User: The target is a cyclic nucleotide-binding protein from Listeriaceae: MTTITKDIDLQQILMQYHENNKYSSSMHVVNVKKGDCIWDFSSKSDMCLFNLEGIVYFEERIAVPAKEKSMLNAFLLFKNQSCDLDWLSIDENAEKKLIALSESKIMLVNKTFLNRQLENMSRSSEKYHIKSQQEMFKQLYQIKSYWMLLPAEQRVFEVIAWCITSSNTGILPNCITQEILAKLSNSSREYVNLILSKFKKQGIISLKPIVITKVI

The starting design is a 94-residue minibinder: MSKEQANRIAKRHKYANAKADRDQAEYEVWTMKEKPKTKKNKKALKLTEKALKRFDNYLKQMKKAKAFQEAFKIYQKIDKGFEELVDEYHKILN

Here is the predicted structure of the unmutated complex.
């Protein structure tokens, strides 16, 4: 196995192990249907999730005692993205869910095993994995910090552009509903609906499906 | 939100995965040059260098595109080309 394959194909290398029934105690591949719970966070796990296909949705409902309200910490994982399950949660006691928004194929890999494989790989393979994780952290930072500073219209558009680009289909996938957009942009579903109508009238997007139109 | 703001946001996003794919191909060229000069490795290197040149050209076209949809179609060619590169690369070396 050459250096180039290890760098771009960590996911494929791990899939080859799976297909050859290697390391079955350390990694699992699961096919999930739309709406299925992928991980219920009630059991302890030291796992890294690799999204092989589909769109996966995470949310965490964090209590804000002073306001008698909860805050929503929400995120999407797209195809070929990976994330340490421990990274997703800020509050161990918060209600959490990880569900498939569309039919998905997921690989769960024990973190201790993954780290040993990375230590045995070429230095270039390790660098690409680190870079991939840094890019995921940058996206998490943008959602949790930068976008919260924006006016609601800008937050909604940022989320739409991110989803269209990350899904690589040129349209907003149907499984990313106005309710999901609202959760990701920290807005109400009703407000998202009004914003989408405004964007259509301005010629910024078209609807059914949602597409970013000609923007000069 | 203005159309100008929307354009700036859309331009920032359209480079995200395309640049990552291009940068990975560039790194692969670099690592392939350090490998033994077998016939398989030479063929794989030439394929990867050709793909990188195409990716660079597509990125230049993306910078010149006036509309998001035009830029996104160019991005899709880069992404498809990268998948084809990985497939062809595995056929050569496996």
């Amino acid at each position: 196995m050459t250096t180039i394959t290890k760098d771009i194909d960590l996911q494929q290398i791990l899939m080859q192990y799976h297909e050859n029934n290697k390391y079955s105690s350390s990694m699992h591949v699961v096919n999930v249907k739309k709406g299925d719970c992928i991980w219920d966070f009630s059991s302890k796990s030291d796992m890294c999730l690799f999204n092989l296909e589909g769109i996966v949705y995470f949310e965490e409902r964090i209590a804000v005692p002073a306001k008698e309200k909860s805050m929503l910490n929400a995120f999407l994982l797209f195809k070929n993205q990976s994330c340490d399950l421990d990274w997703l949660s800020i509050d161990e006691n918060a209600e959490k869910k990880l569900i498939a928004l569309s039919e998905s194929k997921i690989m769960l890999v024990n973190k201790t095993f993954l780290n040993r494989q990375l230590e045995n790989m070429s230095r270039s393979s390790e660098k690409y994995h680190i870079k991939s994780q840094q890019e995921m952290f940058k996206q998490l930072y943008q959602i949790k910090s930068y976008w919260m500073l924006l006016p609601a219209e800008q937050r909604v558009f940022e989320v739409i552009a991110w989803c269209i680009t990350s899904s690589n289909t040129g349209i907003l996938p149907n499984c990313i509903t106005q309710e999901i957009l609202a959760k990701l942009s920290n807005s109400s579903r009703e407000y998202v609906n009004l914003i989408l109508s405004k964007f259509k009238k301005q010629g910024i997007i078209s609807l059914k499906p949602i597409v970013i139109t000609k923007v000069i | 939100m203005s159309k100008e703001q929307a354009n700036r946001i859309a331009k920032r996003h359209k480079y995200a995965n395309a640049k990552a794919d291009r940068d990975q191909a560039e790194y692969e060229v670099w690592t392939m040059k350090e490998k033994p000069k077998t016939k398989k490795n030479k063929k794989a290197l030439k394929l990867t260098e050709k793909a990188l040149k195409r990716f660079d050209n597509y990125l230049k076209q993306m910078k010149k595109a006036k509309a998001f949809q035009e830029a996104f179609k160019i991005y899709q060619k880069i992404d498809k080309g990268f998948e084809e590169l990985v497939d062809e690369y595995h056929k050569i070396l496996n």

How does it sit?

Model: All structures and effects described here are computed predictions, not measurements. The binder's M1, A6 and I9 lie against target F157, while R12 and H13 in its helix 1 bond with target E158. In its helix 3, F68 meets target I164 and I212, F72 covers the target's N168 loop, and H90 hydrogen-bonds to target D9. Each round tests a binder mutation against the parent sequence, the best design so far.

User: A6, in helix 1, rests against target F157 and I204. Does A6V show enhanced predicted affinity?

Model: No, comparable. Valine touches the same two residues, so this hydrophobic spot seems to accept the extra bulk without rewarding it. A6 stays.

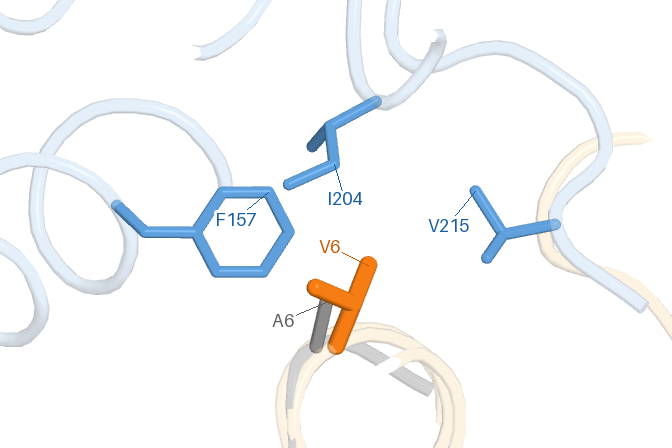
A6V beside target F157, I204 and V215, with the old side chain gray, the new one orange and target residues blue. Each close-up shows one of several predicted models, with close polar atoms joined by dashes; the text follows the consensus of the predictions, so the two can differ.

User: A16, in helix 1, has no consistent target contact. Does A16T sacrifice predicted binding strength?

Model: No, modelled strength is preserved. The binder shifts, threonine grazes target K138, and binder Y75 leaves target N168. Such a faint new contact probably offers little, and alanine stays.

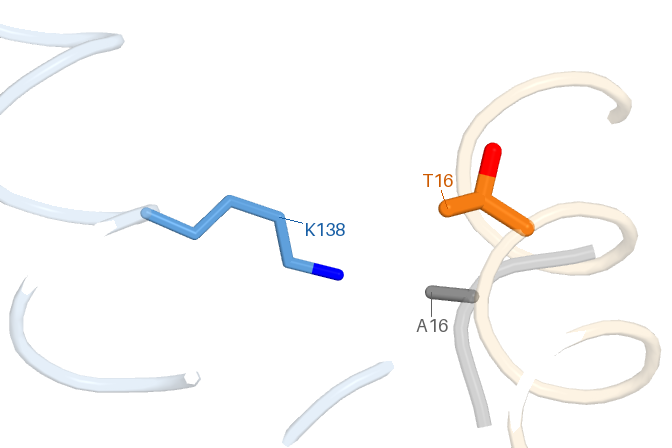
A16T near target K138, with the old binder overlaid on the new pose.

User: E28, in helix 1, just brushes target Y128. Is E28L expected to bind worse?

Model: No, it is predicted to bind far better, and becomes the parent sequence. Leucine settles against target D9. Binder Q24 and E34 gain hydrogen bonds to target Y128 and S124 respectively, and binder H13 meets target W147. Removing a negative charge near an aspartate plausibly relieves repulsion and lets the helix seat more closely.

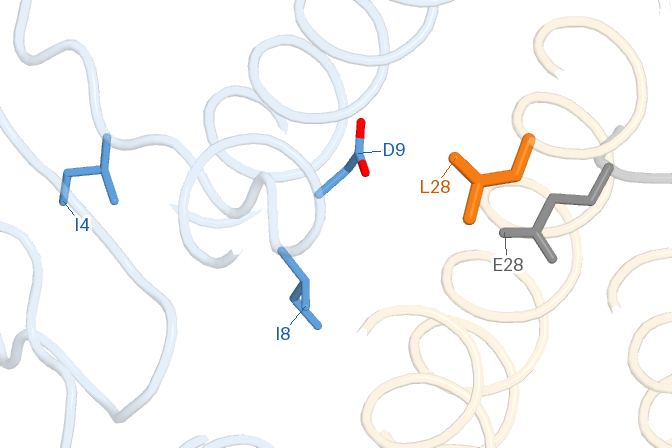
E28L with target I4, I8 and D9.

User: E34, in helix 1, now hydrogen-bonds to the side chain and backbone of target S124. Verdict on E34W?

Model: Detrimental in the prediction, so E34 stays. Tryptophan finds no lasting contact, probably because its ring cannot replace a carboxylate as a hydrogen-bond acceptor.

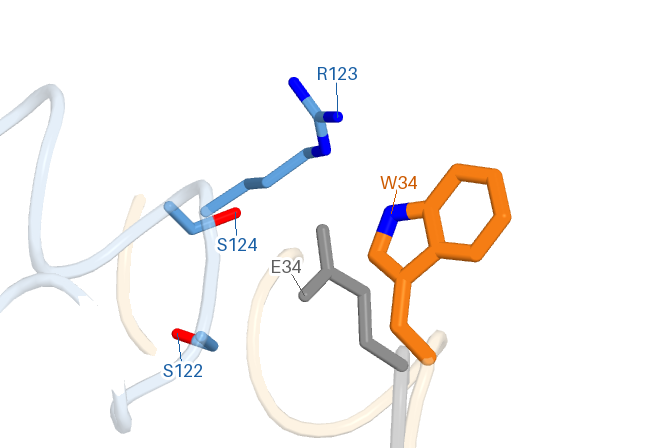
E34W with target S122, R123 and S124.

User: W30, in helix 1, skims target S124. Does W30E enhance computed affinity over the parent sequence?

Model: No, it is comparable, and W30 stays. Glutamate also only skims that serine. Similar results from such different side chains suggest that this position contributes little.

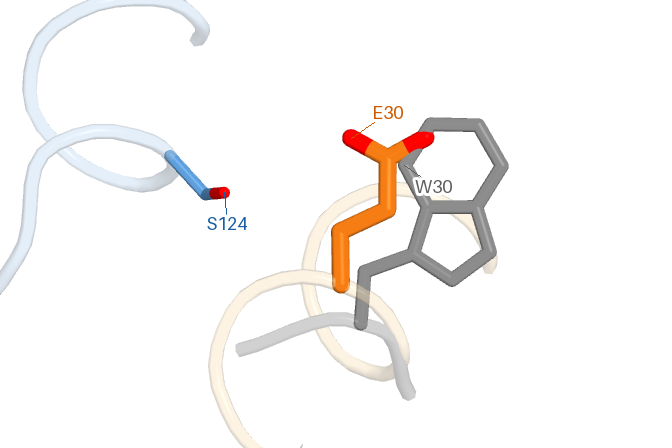
W30E beside target S124.

User: H90, in helix 3, hydrogen-bonds to target D9 and leans on target Q12 and I13. Does H90Q cost binding strength in the prediction?

Model: Probably yes, so H90 stays. The pose moves, leaving glutamine with only a glancing contact to target T3. Binder Y27 and L28 pick up target I8 and I4, but binder Q69 loses its bond to target I212, and binder D79 its bonds to target K6 and N168. Helix 3 may be less well anchored in this pose.

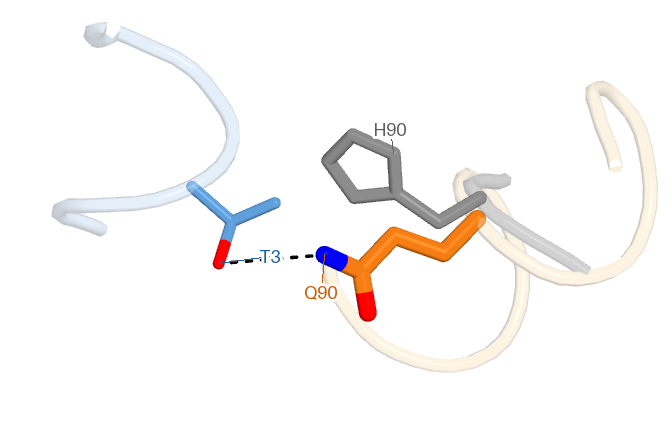
H90Q near target T3, with the old binder overlaid on the new pose.

User: Y27, in helix 1, lies against target K127 and Y128. Is Y27E predicted to bind worse?

Model: Yes, worse, and tyrosine is kept. Glutamate retains target K127 but loses Y128, although binder T31 now reaches target S124. The aromatic contact seems to be worth more than an opposite charge beside the lysine.

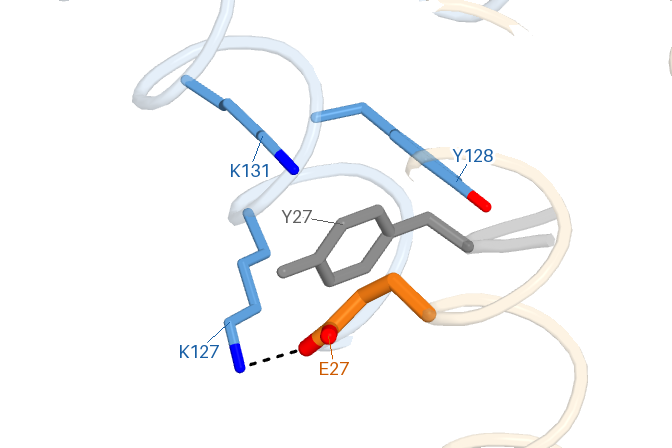
Y27E with target K127, Y128 and K131.

User: A10, in helix 1, nestles against target F157 and I212. What is the verdict on A10W?

Model: Predicted to be detrimental, so A10 stays. Tryptophan touches target A161, I164, T165 and I212 but leaves F157, and binder Q69 loses its bond to the target's I212 backbone. The large ring may crowd a spot suited to a small residue.

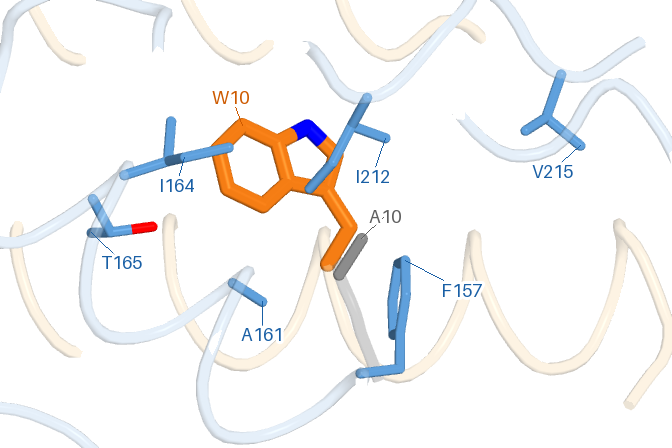
A10W among target F157, A161, I164, T165 and I212.

User: Back to E34 and its hydrogen bonds with target S124. Does E34L improve modelled affinity?

Model: No, it is diminished, and E34 stays again. Leucine makes no stable contact, and binder Q24 and Y27 both lose target Y128. Two hydrophobic replacements of different size now point to the value of glutamate's hydrogen bonds.

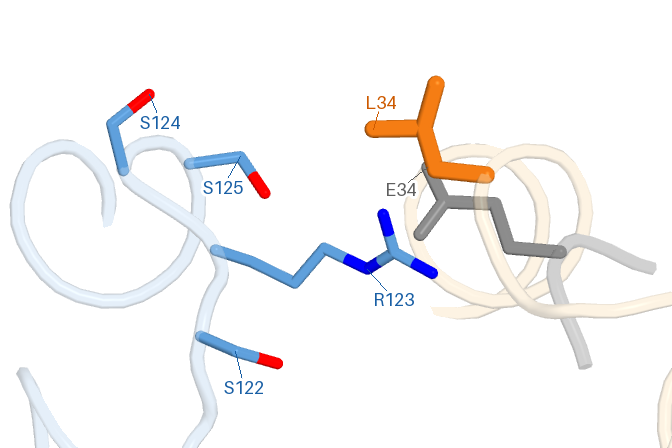
E34L with target S122, R123, S124 and S125.

User: F82, in helix 3, presses against target I8. Does F82L sacrifice predicted strength?

Model: No, predicted strength improves, making E28L/F82L the parent sequence. Leucine only grazes target I8, and binder Q69 loses its bond to the target's I212 backbone, so the contacts do not explain the gain.

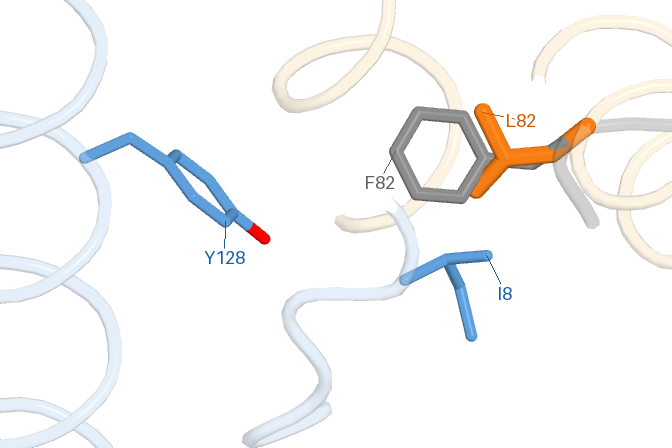
F82L with target I8 and Y128.

User: K11, in helix 1, lies along target V215 and I216. Should we expect K11R to bind worse?

Model: No, it is predicted to bind about equally, and K11 stays. Arginine keeps the charge but has no persistent contact, suggesting that lysine's hold on the target's tail matters little.

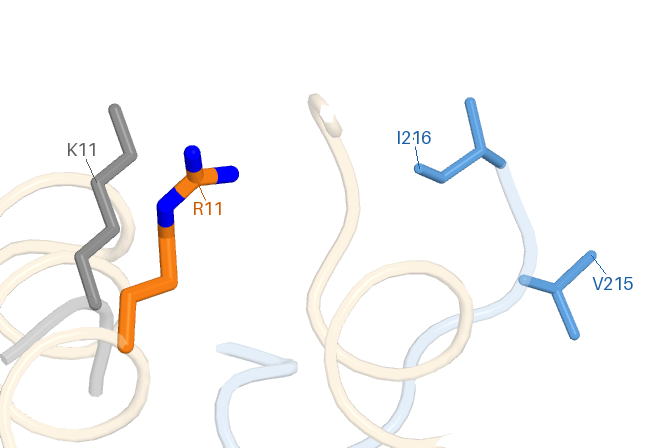
K11R near target V215 and I216.

User: A67, in the loop before helix 3, lightly touches target V215. Verdict on A67Y?

Model: Neutral in the prediction, so A67 stays. Tyrosine reaches target K214, and binder N7 meets target V215, while binder A10 loses target F157. These changes may offset one another.

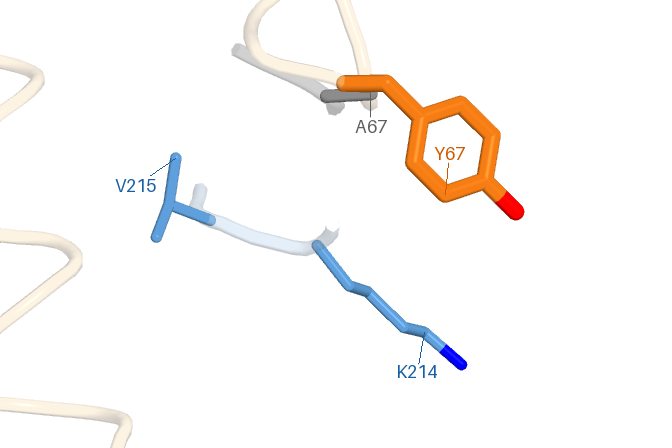
A67Y with target K214 and V215.

User: K14, in helix 1, makes faint contact with target T165 and V215. Does K14A show enhanced predicted affinity?

Model: Yes, enhanced, and the mutation joins the parent sequence. Alanine itself only brushes target T165. Elsewhere, binder K3 and N7 meet target G203 and V215, and binder T31 bonds to target S122, while binder M1, E34 and F68 give up contacts with target Q202, S122 and I164 respectively. Trimming a long, charged side chain may let the helix settle.

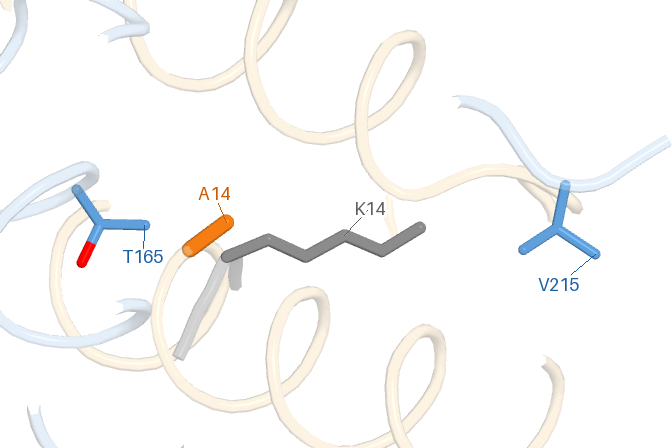
K14A with target T165 and V215.

User: H90 still bonds to target D9 and rests on target Q12 and I13. On this parent sequence, does H90Q sacrifice modelled strength?

Model: No, it is preserved in this round, though H90 stays. Glutamine hydrogen-bonds to target Q16 and to the side chain and backbone of target D9. It apparently can stand in for histidine when the pose holds, which it did not in the earlier round.

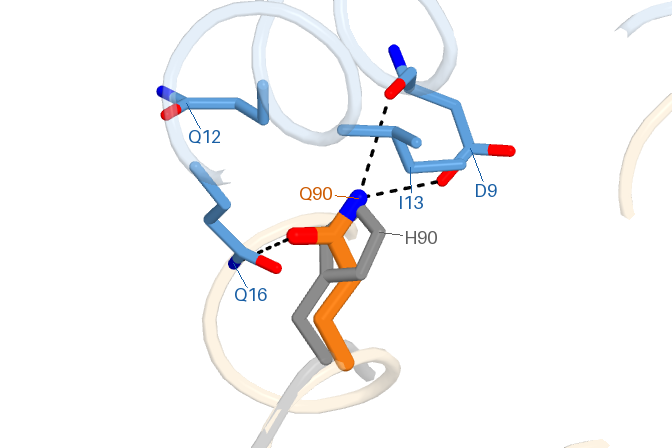
H90Q with target D9, Q12, I13 and Q16.

User: Q69, in helix 3, currently bonds to the target's I212 backbone and touches target K214. Is Q69W expected to bind worse?

Model: No, about equally in the prediction, so Q69 stays. Tryptophan keeps both interactions and adds target G170 and V211, and binder E34 meets target R123. However, binder N7, A67 and F72 lose target V215, K214 and T169 respectively, perhaps cancelling the gains.

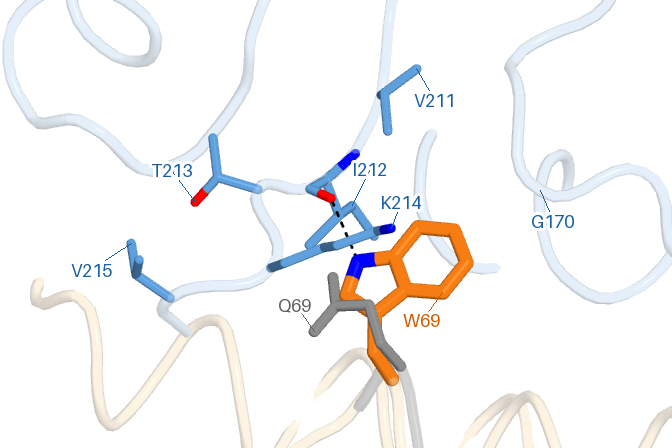
Q69W with target G170, V211, I212 and K214.

User: Which design comes out best overall?

Model: K14A/E28L/F82L, which has a confidently modelled interface and is predicted to bind far better than the start: MSKEQANRIAKRHAYANAKADRDQAEYLVWTMKEKPKTKKNKKALKLTEKALKRFDNYLKQMKKAKAFQEAFKIYQKIDKGLEELVDEYHKILN

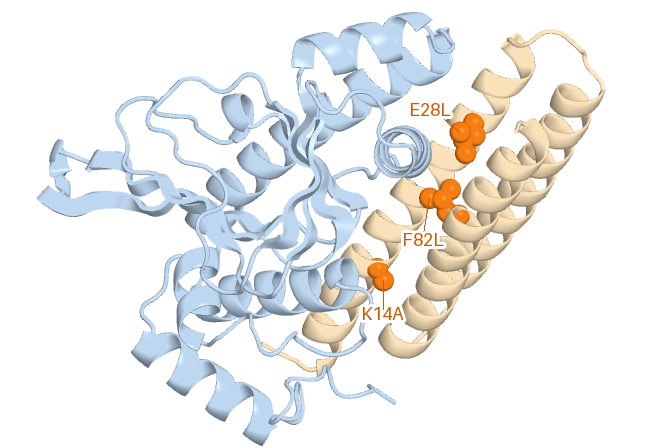
The whole final complex, with the target pale blue, the binder pale orange and side chains that differ from the start as orange spheres.

User: What does this target want from a binder?

Model: The predictions favor leucine over glutamate at binder position 28, beside target D9, which is the largest gain. They also favor an aromatic ring at 27 against target Y128, a hydrogen-bond acceptor such as glutamate at 34 for target S124, small residues at 10 and 14, and leucine over phenylalanine at 82. At 90, histidine is the safer partner for target D9, with glutamine depending on context.

The modelled interface also rests on hydrophobic binder residues 1, 6 and 9 around target F157, binder R12 and H13 at target E158, binder F68 and F72 by target T165, and binder D21 and D79 at target K6. Of these, only position 6 is varied here.

The predictions argue against bulk at binder position 10, an acid at 27 or 28, and hydrophobic residues at 34. Larger aromatics at 67 or 69 reach more of the target without a predicted benefit.